# Antibody Fv design review: DUF86 domain-containing protein

The target was a DUF86 domain-containing protein from Methylocystaceae.

Target sequence: MRRKTPLAPVGHMLESAVLALSYVEGMSKDDFVADRRTRQAVVMNLLIIGEMAGRLARDHNEFCAKYPDAPWLKMTSMRNRIAHGYFELDLDIVWDTVNYSLPELIAFLEPIHKELLRQDSRC

Starting heavy chain (HC) and light chain (LC), each numbered sequentially: VH: EVQLVESGGGLVQPGGSLRLSCAASGFTFSDYYIHWVRQAPGKGLEWVARIDPDVSDTRYADSVKGRFTISADTSKNTAYLQMNSLRAEDTAVYYCARAKSPGFIFEENLDYWGQGTLVTVSS VL: DIQMTQSPSSLSASVGDRVTITCRASQDLKRGRINRLAWYQQKPGKAPKLLIYWDNKLQSGVPSRFSGSGSGTDFTLTISSLQPEDFATYYCQQSSRRTRTFGQGTKVEIK

A model of the two together, with the target as the first chain:
């Protein structure tokens, strides 16, 4: 199916952000650093967020232009850093991204996703 | 070991231009936002602009928007502030400072500052 | 833009005193779950130095006599026992919006 709206990429970003945040629930930073499975699951969801932001920037430039406060390019850059330098990832940055950046992203994307769903269901 | 060295300040007439440089060393340049903050003689601090060198994303204070341009050259680990249409109220010591990005949406506060360069705008 | 008002503008204190400085924002600084408020110290002729970020987090290398607290729009920097090297000007700064704004500064002088 051709990707004609930003609904699917936005939905994937929101889902991955919620999952990554849920994976660290109840953990300390030290717990996170020691838990390889959780670290890998979190990093994979960050990669998905960055990949979907890249798709939005390429395929839905007009949509991204409506939301200039969102760091679309920085999220894409994060995907590249993970894909090309996974073993050099700063775990402090990963931890802080999940605990401090993802709540902002979720709050930003939720109303947008709801509006996209409403528009799609009317068709 | 971390260094931020400002240069390019000096005396300039109203309506003139100057370009300030901020040379960085001792850290991974693309992992940090670079800010300019100025301080008029005997006055407090005023934020001017910042750039994300990773993706060339910029933000400006309203007082300088349209007159100043922040840029970066990652091959030289250097940020620049091009100041055009200078006014007497632009007279200040100009500091560059860095902010670590703890995540792709979020930046921390200014954890290291250069020593500043004086810009004097006077007839 | 968010206005940042510090109080007092200046104060005189002796070594060993407990000093408090307040900062009031014109709007709520919370973004996500974090108060986006920092405190900086500046000595004459020197660049500012970060003391406290996110309201109450102590920057690495800053003595524990410095602490921050606050809620909503009202924030406090506390120096529990003033030392000779603490005589300086202190600035709060918000980073809750697209632009950053500083308070006007509080000068702490020796009595």
């Amino acid at each position: 199916m051709r990707r004609k709206t930003p609904l699917a990429p936005v939905g994937h970003m929101l889902e991955s952000a919620v999952l990554a945040l849920s994976y660290v629930e109840g953990m300390s930073k030290d717990d996170f650093v020691a838990d390889r499975r959780t670290r890998q699951a979190v990093v994979m969801n960050l990669l998905i967020i960055g990949e979907m932001a890249g798709r939005l920037a390429r395929d839905h430039n007009e949509f991204c232009a409506k939301y200039p406060d969102a760091p679309w390019l920085k999220m894409t850059s994060m995907r590249n850093r993970i894909a090309h330098g996974y073993f050099e990832l700063d775990l402090d940055i990963v931890w802080d991204t999940v605990n401090y950046s993802l709540p902002e992203l979720i709050a930003f994307l939720e109303p947008i996703h709801k509006e996209l769903l409403r528009q799609d269901s009317r068709c | 070991e971390v260094q931020l060295v400002e240069s390019g300040g000096g005396l300039v007439q109203p309506g003139g231009s100057l370009r300030l440089s901020c040379a960085a060393s001792g850290f991974t340049f693309s992992d940090y936002y670079i800010h300019w903050v100025r301080q008029a003689p005997g006055k407090g601090l005023e934020w001017v602009a910042r750039i994300d060198p990773d993706v060339s994303d910029t933000r400006y204070a309203d007082s300088v928007k349209g007159r100043f341009t922040i840029s970066a050259d990652t091959s030289k680990n250097t940020a620049y502030l091009q100041m055009n249409s200078l006014r007497a109220e632009d007279t200040a010591v100009y500091y560059c400072a860095r902010a670590k990005s703890p995540g792709f949406i979020f930046e921390e506060n200014l954890d290291y500052w250069g020593q500043g360069t004086l810009v004097t705008v006077s007839s | 833009d968010i206005q940042m008002t510090q109080s007092p503008s200046s104060l005189s204190a002796s070594v060993g005193d407990r000093v408090t400085i307040t900062c009031r924002a014109s709007q709520d600084l919370k973004r996500g779950r974090i108060n986006r408020l920092a405190w900086y110290q500046q000595k004459p002729g020197k660049a500012p130095k970060l003391l406290i970020y996110w309201d109450n987090k102590l920057q690495s290398g800053v003595p524990s006599r410095f602490s921050g607290s606050g809620s909503g729009t009202d924030f406090t920097l506390t120096i529990s026992s003033l030392q000779p090297e603490d005589f300086a000007t202190y600035y709060c700064q918000q980073s809750s919006r697209r632009t950053r704004t500083f308070g006007q500064g509080t000068k702490v002088e020796i009595k």

All structures, gains, losses and neutral results described here were computed estimates, not measurements.

## Round 1: HC F106Y, LC R98N

HC F106Y with LC R98N had an essentially neutral predicted effect, leaving the parent sequence unchanged. HC Phe106 had grazed target Ser101 and Glu104, whereas the tyrosine rested against target Tyr100. LC Asn98 turned a marginal contact with target Asp69 into a hydrogen bond. Together, these closer contacts brought no clear advantage.

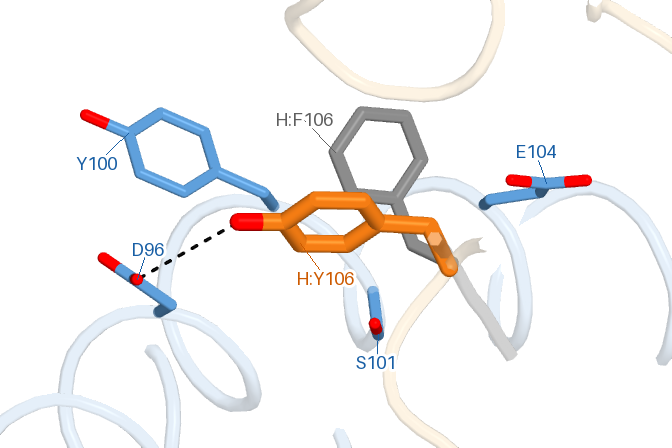
HC F106Y near target Tyr100, Ser101 and Glu104, with the old side chain gray, the new one orange and target residues blue. Here and below, any dashes link polar atoms that lie close in one sampled model; a bond that most other predictions lack is treated as absent in the text.

## Round 2: HC K100R

HC K100R was about level with the parent sequence and was not kept. The lysine had no persistent partner, while arginine formed a salt bridge with target Asp96. The cost of desolvating both charges may have cancelled the benefit.

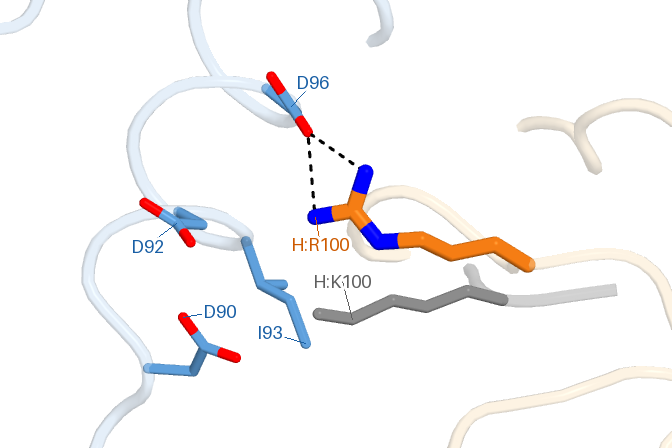
HC K100R with target Asp90, Asp92 and Asp96.

## Round 3: HC F104Q

HC F104Q was predicted to destabilize the complex and was dropped. This CDR-H3 phenylalanine had lain against target Lys74, Met75 and Met78. Glutamine gave up that packing and made a backbone hydrogen bond to target Thr97, suggesting that the methionine patch preferred a nonpolar partner.

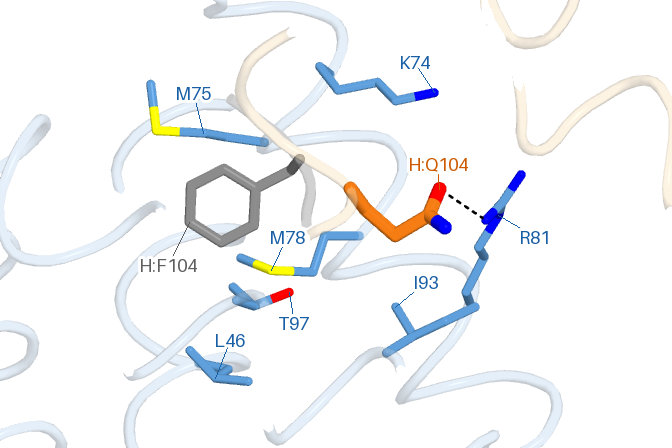
HC F104Q with target Lys74, Met75, Met78 and Thr97.

## Round 4: HC D54R

HC D54R was inferior by the score and was rejected. The CDR-H2 aspartate had formed a salt bridge with target Lys74 and a hydrogen bond with target Ser77. The variant could not be placed reliably, but a positive charge beside that lysine plausibly turned attraction into repulsion.

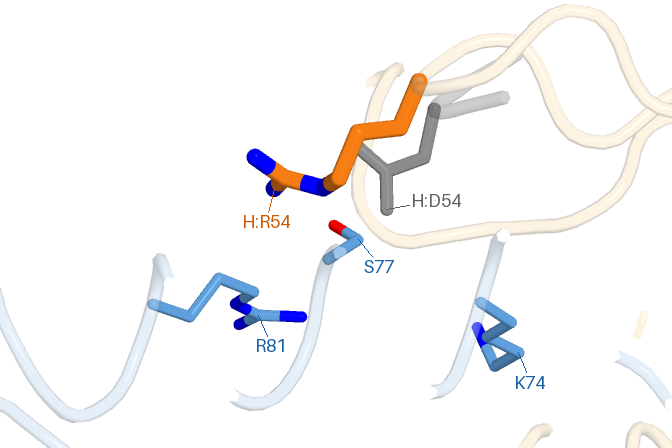
HC D54R with target Lys74, Ser77 and Arg81.

## Round 5: HC K100G, HC F106I, LC R36P

The predicted effect of HC K100G, HC F106I and LC R36P was negative, so none was retained. HC positions 100 and 106 made little or no contact before or after. Proline removed the LC Arg36 salt bridge to target Glu104, and the bridge from HC Asp54 to target Lys74 also disappeared. These losses probably mattered, although no substitution was isolated.

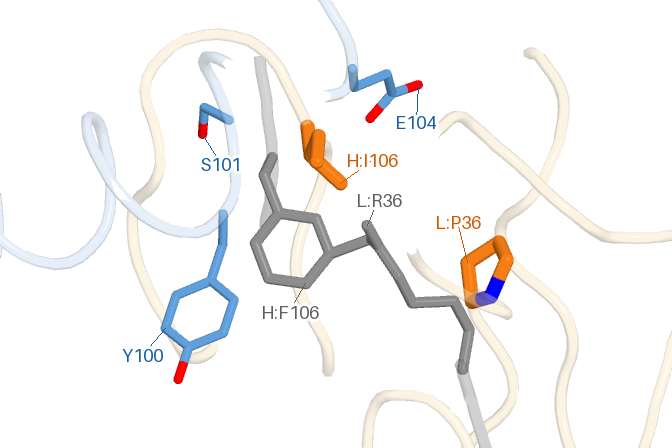
HC F106I and LC R36P with target Tyr100, Ser101 and Glu104.

## Round 6: HC F104I

HC F104I left predicted stability about the same and was not adopted. Of phenylalanine's three packing partners, isoleucine retained only target Met78. Set beside the glutamine result, this suggested that hydrophobicity mattered more here than an aromatic ring.

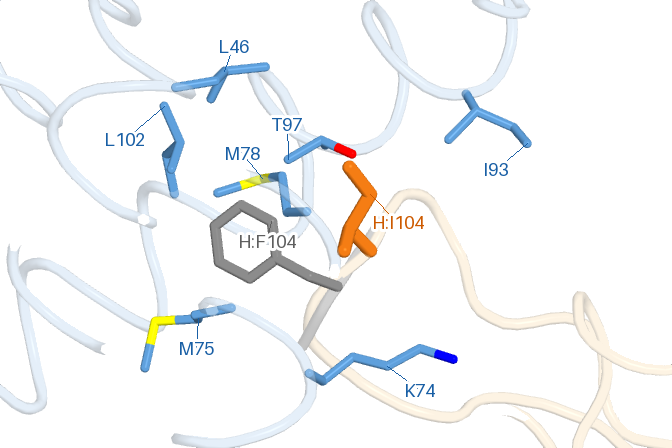
HC F104I with target Lys74, Met75 and Met78.

## Round 7: HC V55W

HC V55W had a negative predicted effect and was discarded. Valine had leaned on target Leu73. Tryptophan kept that contact, reached target Thr76, and hydrogen-bonded to the target's Ser77 and Leu73 backbone. However, target Lys74 lost its packing with HC Asp52 and its salt bridge with HC Asp54, so the bulky ring may have disrupted more than it added.

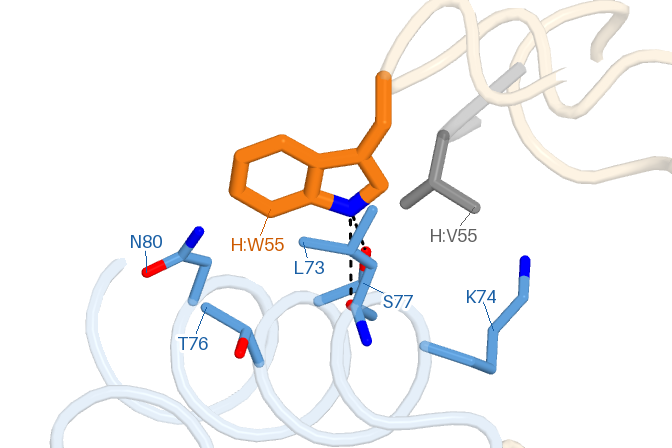
HC V55W with target Leu73, Lys74, Thr76 and Ser77.

## Round 8: HC D52G, HC G103N, HC F104L

Together, HC D52G, G103N and F104L were far inferior by the score and were rejected. No dependable binding geometry emerged. Glycine removed the HC Asp52 carboxylate that had paired with target Lys74, a plausible cause that could not be separated from the two CDR-H3 substitutions.

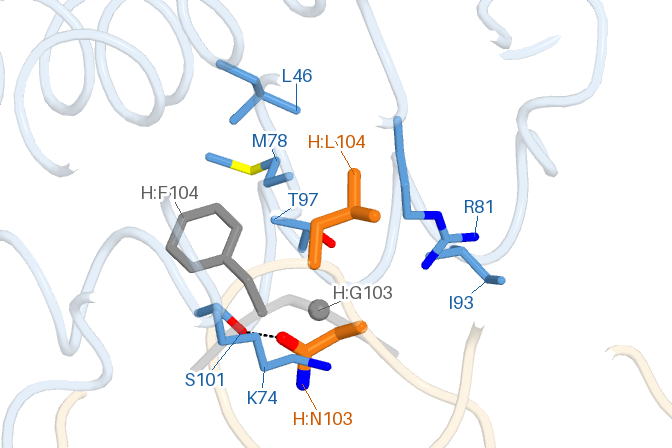
HC F104L and G103N with target Met78, Ile93 and Thr97.

## Round 9: HC D52N, LC G32A

HC D52N with LC G32A was predicted to destabilize the complex greatly, and the parent sequence stood. The new contacts were uncertain. Asparagine preserved aspartate's size but not its charge, again pointing to the salt bridge with target Lys74. Alanine could also have strained CDR-L1, where glycine had only brushed target Glu104.

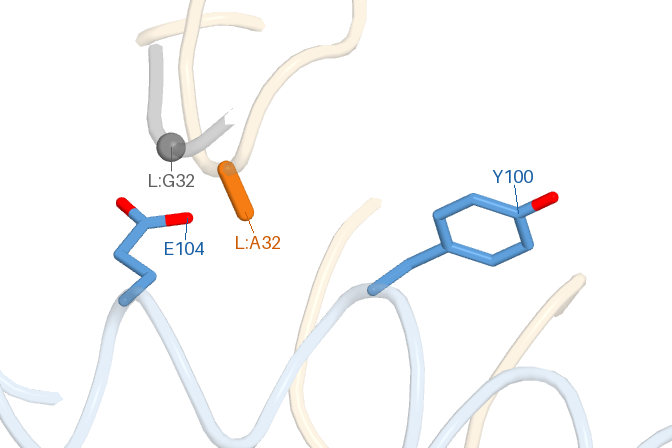
LC G32A with target Tyr100 and Glu104.

## Round 10: HC P102E

HC P102E was superior by the score and entered the parent sequence. Proline had contacted target Asp96 and Thr97; glutamate instead lay against target Tyr100 and made a backbone hydrogen bond to target Ser101. Nearby, HC Phe104 gained contacts with target Val94 and Thr97, and HC Ile105 with target Met78. Because the new acid sat near the similarly charged target Glu104, the gain may have come from freeing the loop of proline's constraint.

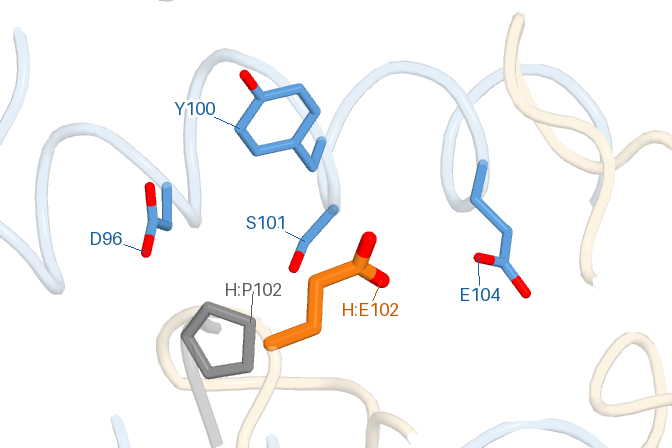
HC P102E with target Asp96, Tyr100, Ser101 and Glu104.

## Round 11: LC R36F

For LC R36F, the predicted effect was strongly negative, so arginine stayed. Phenylalanine could not replace the salt bridge to target Glu104, and the variant's placement was unreliable. This single substitution supported the inference from round 5 that the charge pair mattered.

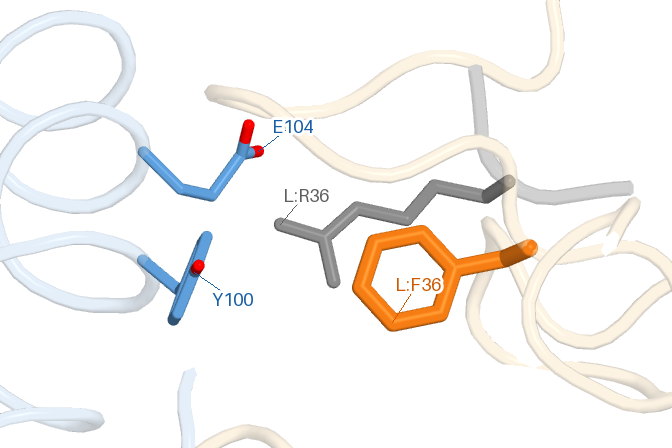
LC R36F with target Tyr100 and Glu104.

## Round 12: HC E102Y, LC R97Y

HC E102Y and LC R97Y were jointly predicted to stabilize the complex, and both were carried forward. HC Tyr102 preserved the contacts with target Tyr100 and Ser101 while replacing a likely repulsion from target Glu104 with a hydrogen bond. LC Arg33 gained hydrogen bonds to target Asn99. LC position 97 had no lasting contact in either form, though an indirect contribution remained possible.

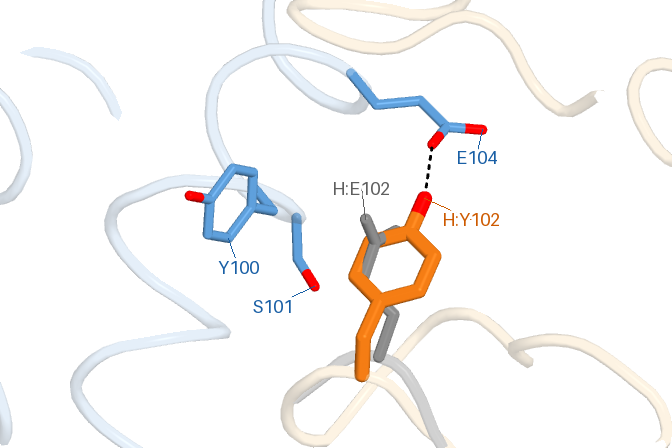
HC E102Y with target Tyr100, Ser101 and Glu104.

## Round 13: HC S30D, HC G103L, HC F104I

The variant with HC S30D, G103L and F104I was superior by the score and became the parent sequence. Where glycine had skimmed the surface, HC Leu103 nestled against target Met78, Arg81, Leu89 and Ile93, with a backbone hydrogen bond to target Thr97. HC Ile104 kept only target Ile93 from phenylalanine's broad footprint, and HC Asp30 turned a slight contact with target Arg81 into a backbone hydrogen bond.

HC Tyr102 left target Tyr100 and Ser101, while HC Ser101 gained hydrogen bonds to target Lys74. Leucine appeared to take over much of the hydrophobic patch, but the gain could be assigned only to the whole set.

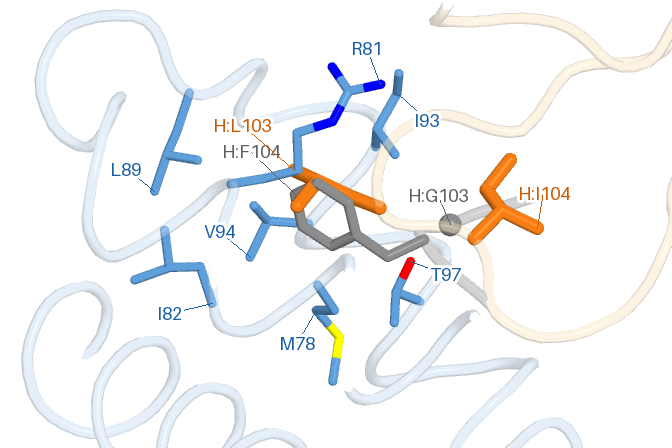
HC F104I and G103L with target Met78, Arg81, Leu89 and Ile93.

## Round 14: HC F106N, LC G32H, LC R98Y

Combining HC F106N, LC G32H and LC R98Y had a large negative predicted effect, and none was kept. By now, HC Phe106 lay against target Pro71, Ser101, Glu104 and Leu105, and LC Arg98 formed a salt bridge with target Asp69. Both positions had tolerated different substitutions in round 1 but may since have become important. Without a trustworthy model of the variant, the cause stayed unresolved.

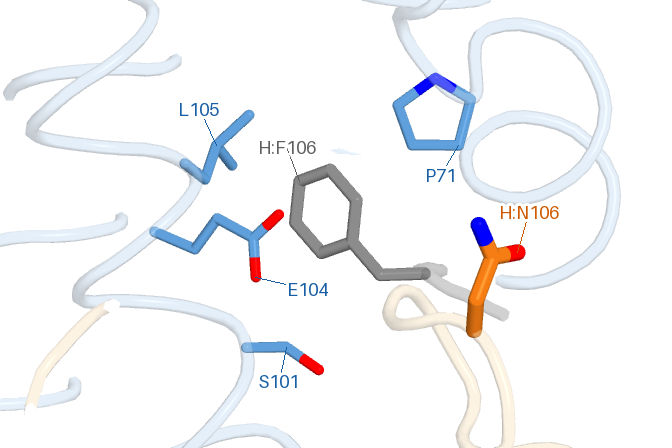
HC F106N with target Pro71, Ser101, Glu104 and Leu105.

## Round 15: HC D30W, HC D31S, LC R31G

HC D30W, HC D31S and LC R31G were predicted to destabilize the complex severely and were dropped. Tryptophan rested on target Arg81, but serine removed the HC Asp31 salt bridge to it, and glycine largely lost the LC Arg31 contact with target Glu104. The binder also shifted on the target, possibly reflecting weaker charge complementarity at both sites.

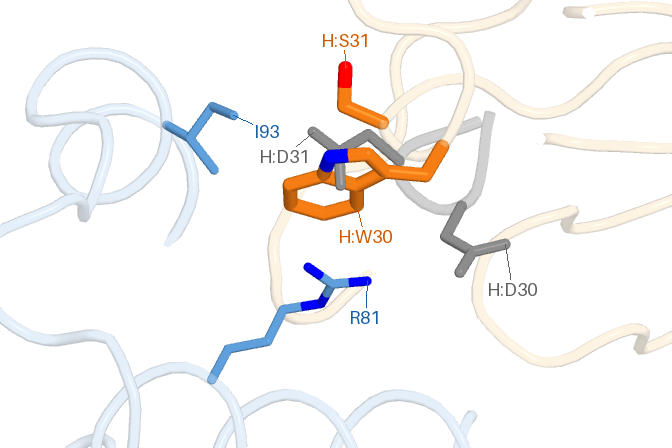
HC D30W and D31S with target Arg81 and Ile93.

## Round 16: HC D31E, LC R31Y, LC G32W

HC D31E with LC R31Y and G32W was far inferior by the score and was rejected. Its bound arrangement was uncertain. The longer acid may have fitted target Arg81 poorly, or the aromatic pair may have crowded CDR-L1 while removing a positive charge near target Glu104.

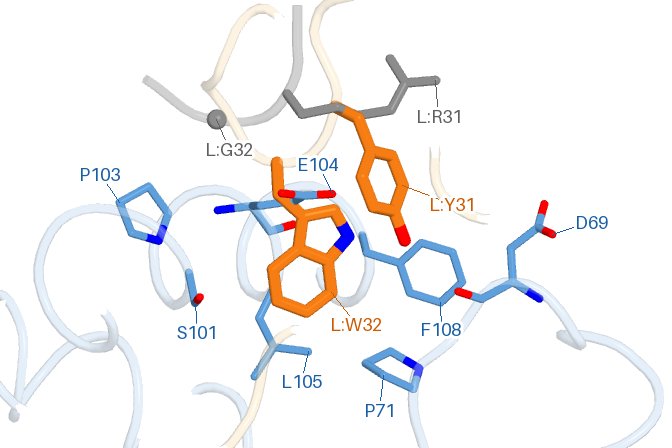
LC G32W and R31Y, overlaid on the parent's pose, with target Pro103, Glu104 and Phe108.

## Final design and target preferences

The best design came from round 13 and was far superior to the start by the score, with a confidently predicted interface. It carried HC S30D, P102Y, G103L and F104I, plus LC R97Y.

Final sequence: VH: EVQLVESGGGLVQPGGSLRLSCAASGFTFDDYYIHWVRQAPGKGLEWVARIDPDVSDTRYADSVKGRFTISADTSKNTAYLQMNSLRAEDTAVYYCARAKSYLIIFEENLDYWGQGTLVTVSS VL: DIQMTQSPSSLSASVGDRVTITCRASQDLKRGRINRLAWYQQKPGKAPKLLIYWDNKLQSGVPSRFSGSGSGTDFTLTISSLQPEDFATYYCQQSSYRTRTFGQGTKVEIK

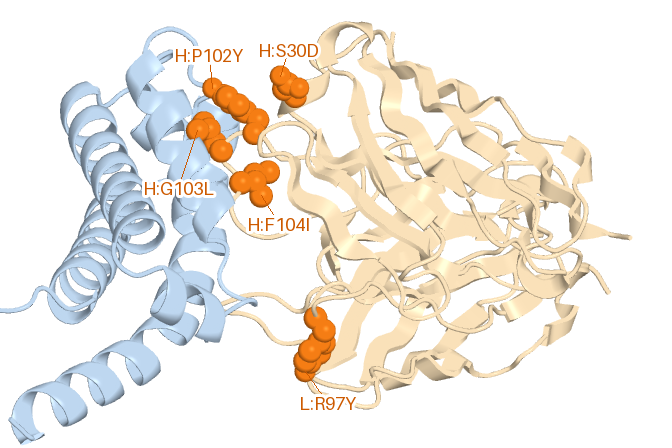
The final complex, with the target pale blue, the binder pale orange and side chains differing from the start as orange spheres.

The predictions favored a hydrophobic CDR-H3, with HC Leu103, Ile104, Ile105 and Phe106 covering target Pro71, Met75, Met78, Leu89, Ile93 and Leu105. They also favored replacing HC Pro102; its tyrosine successor finished against target Arg81, Asp90 and Ile93. LC Ile34 and Trp54 supplied nonpolar packing on target Tyr100.

Around this core, they favored complementary charges: HC Asp31, Asp52 and Asp54 facing the target's Lys74 and Arg81, LC Arg31 and Arg36 facing target Glu104, and LC Arg98 facing target Asp69. Among these, only HC Asp54 and LC Arg36 were tested by single substitutions.

The predictions argued against removing or reversing those charges, placing a polar side chain at HC 104, or crowding HC 55 with a large ring. Added contacts were not favored when they came at the expense of the salt bridges to target Lys74 or Arg81.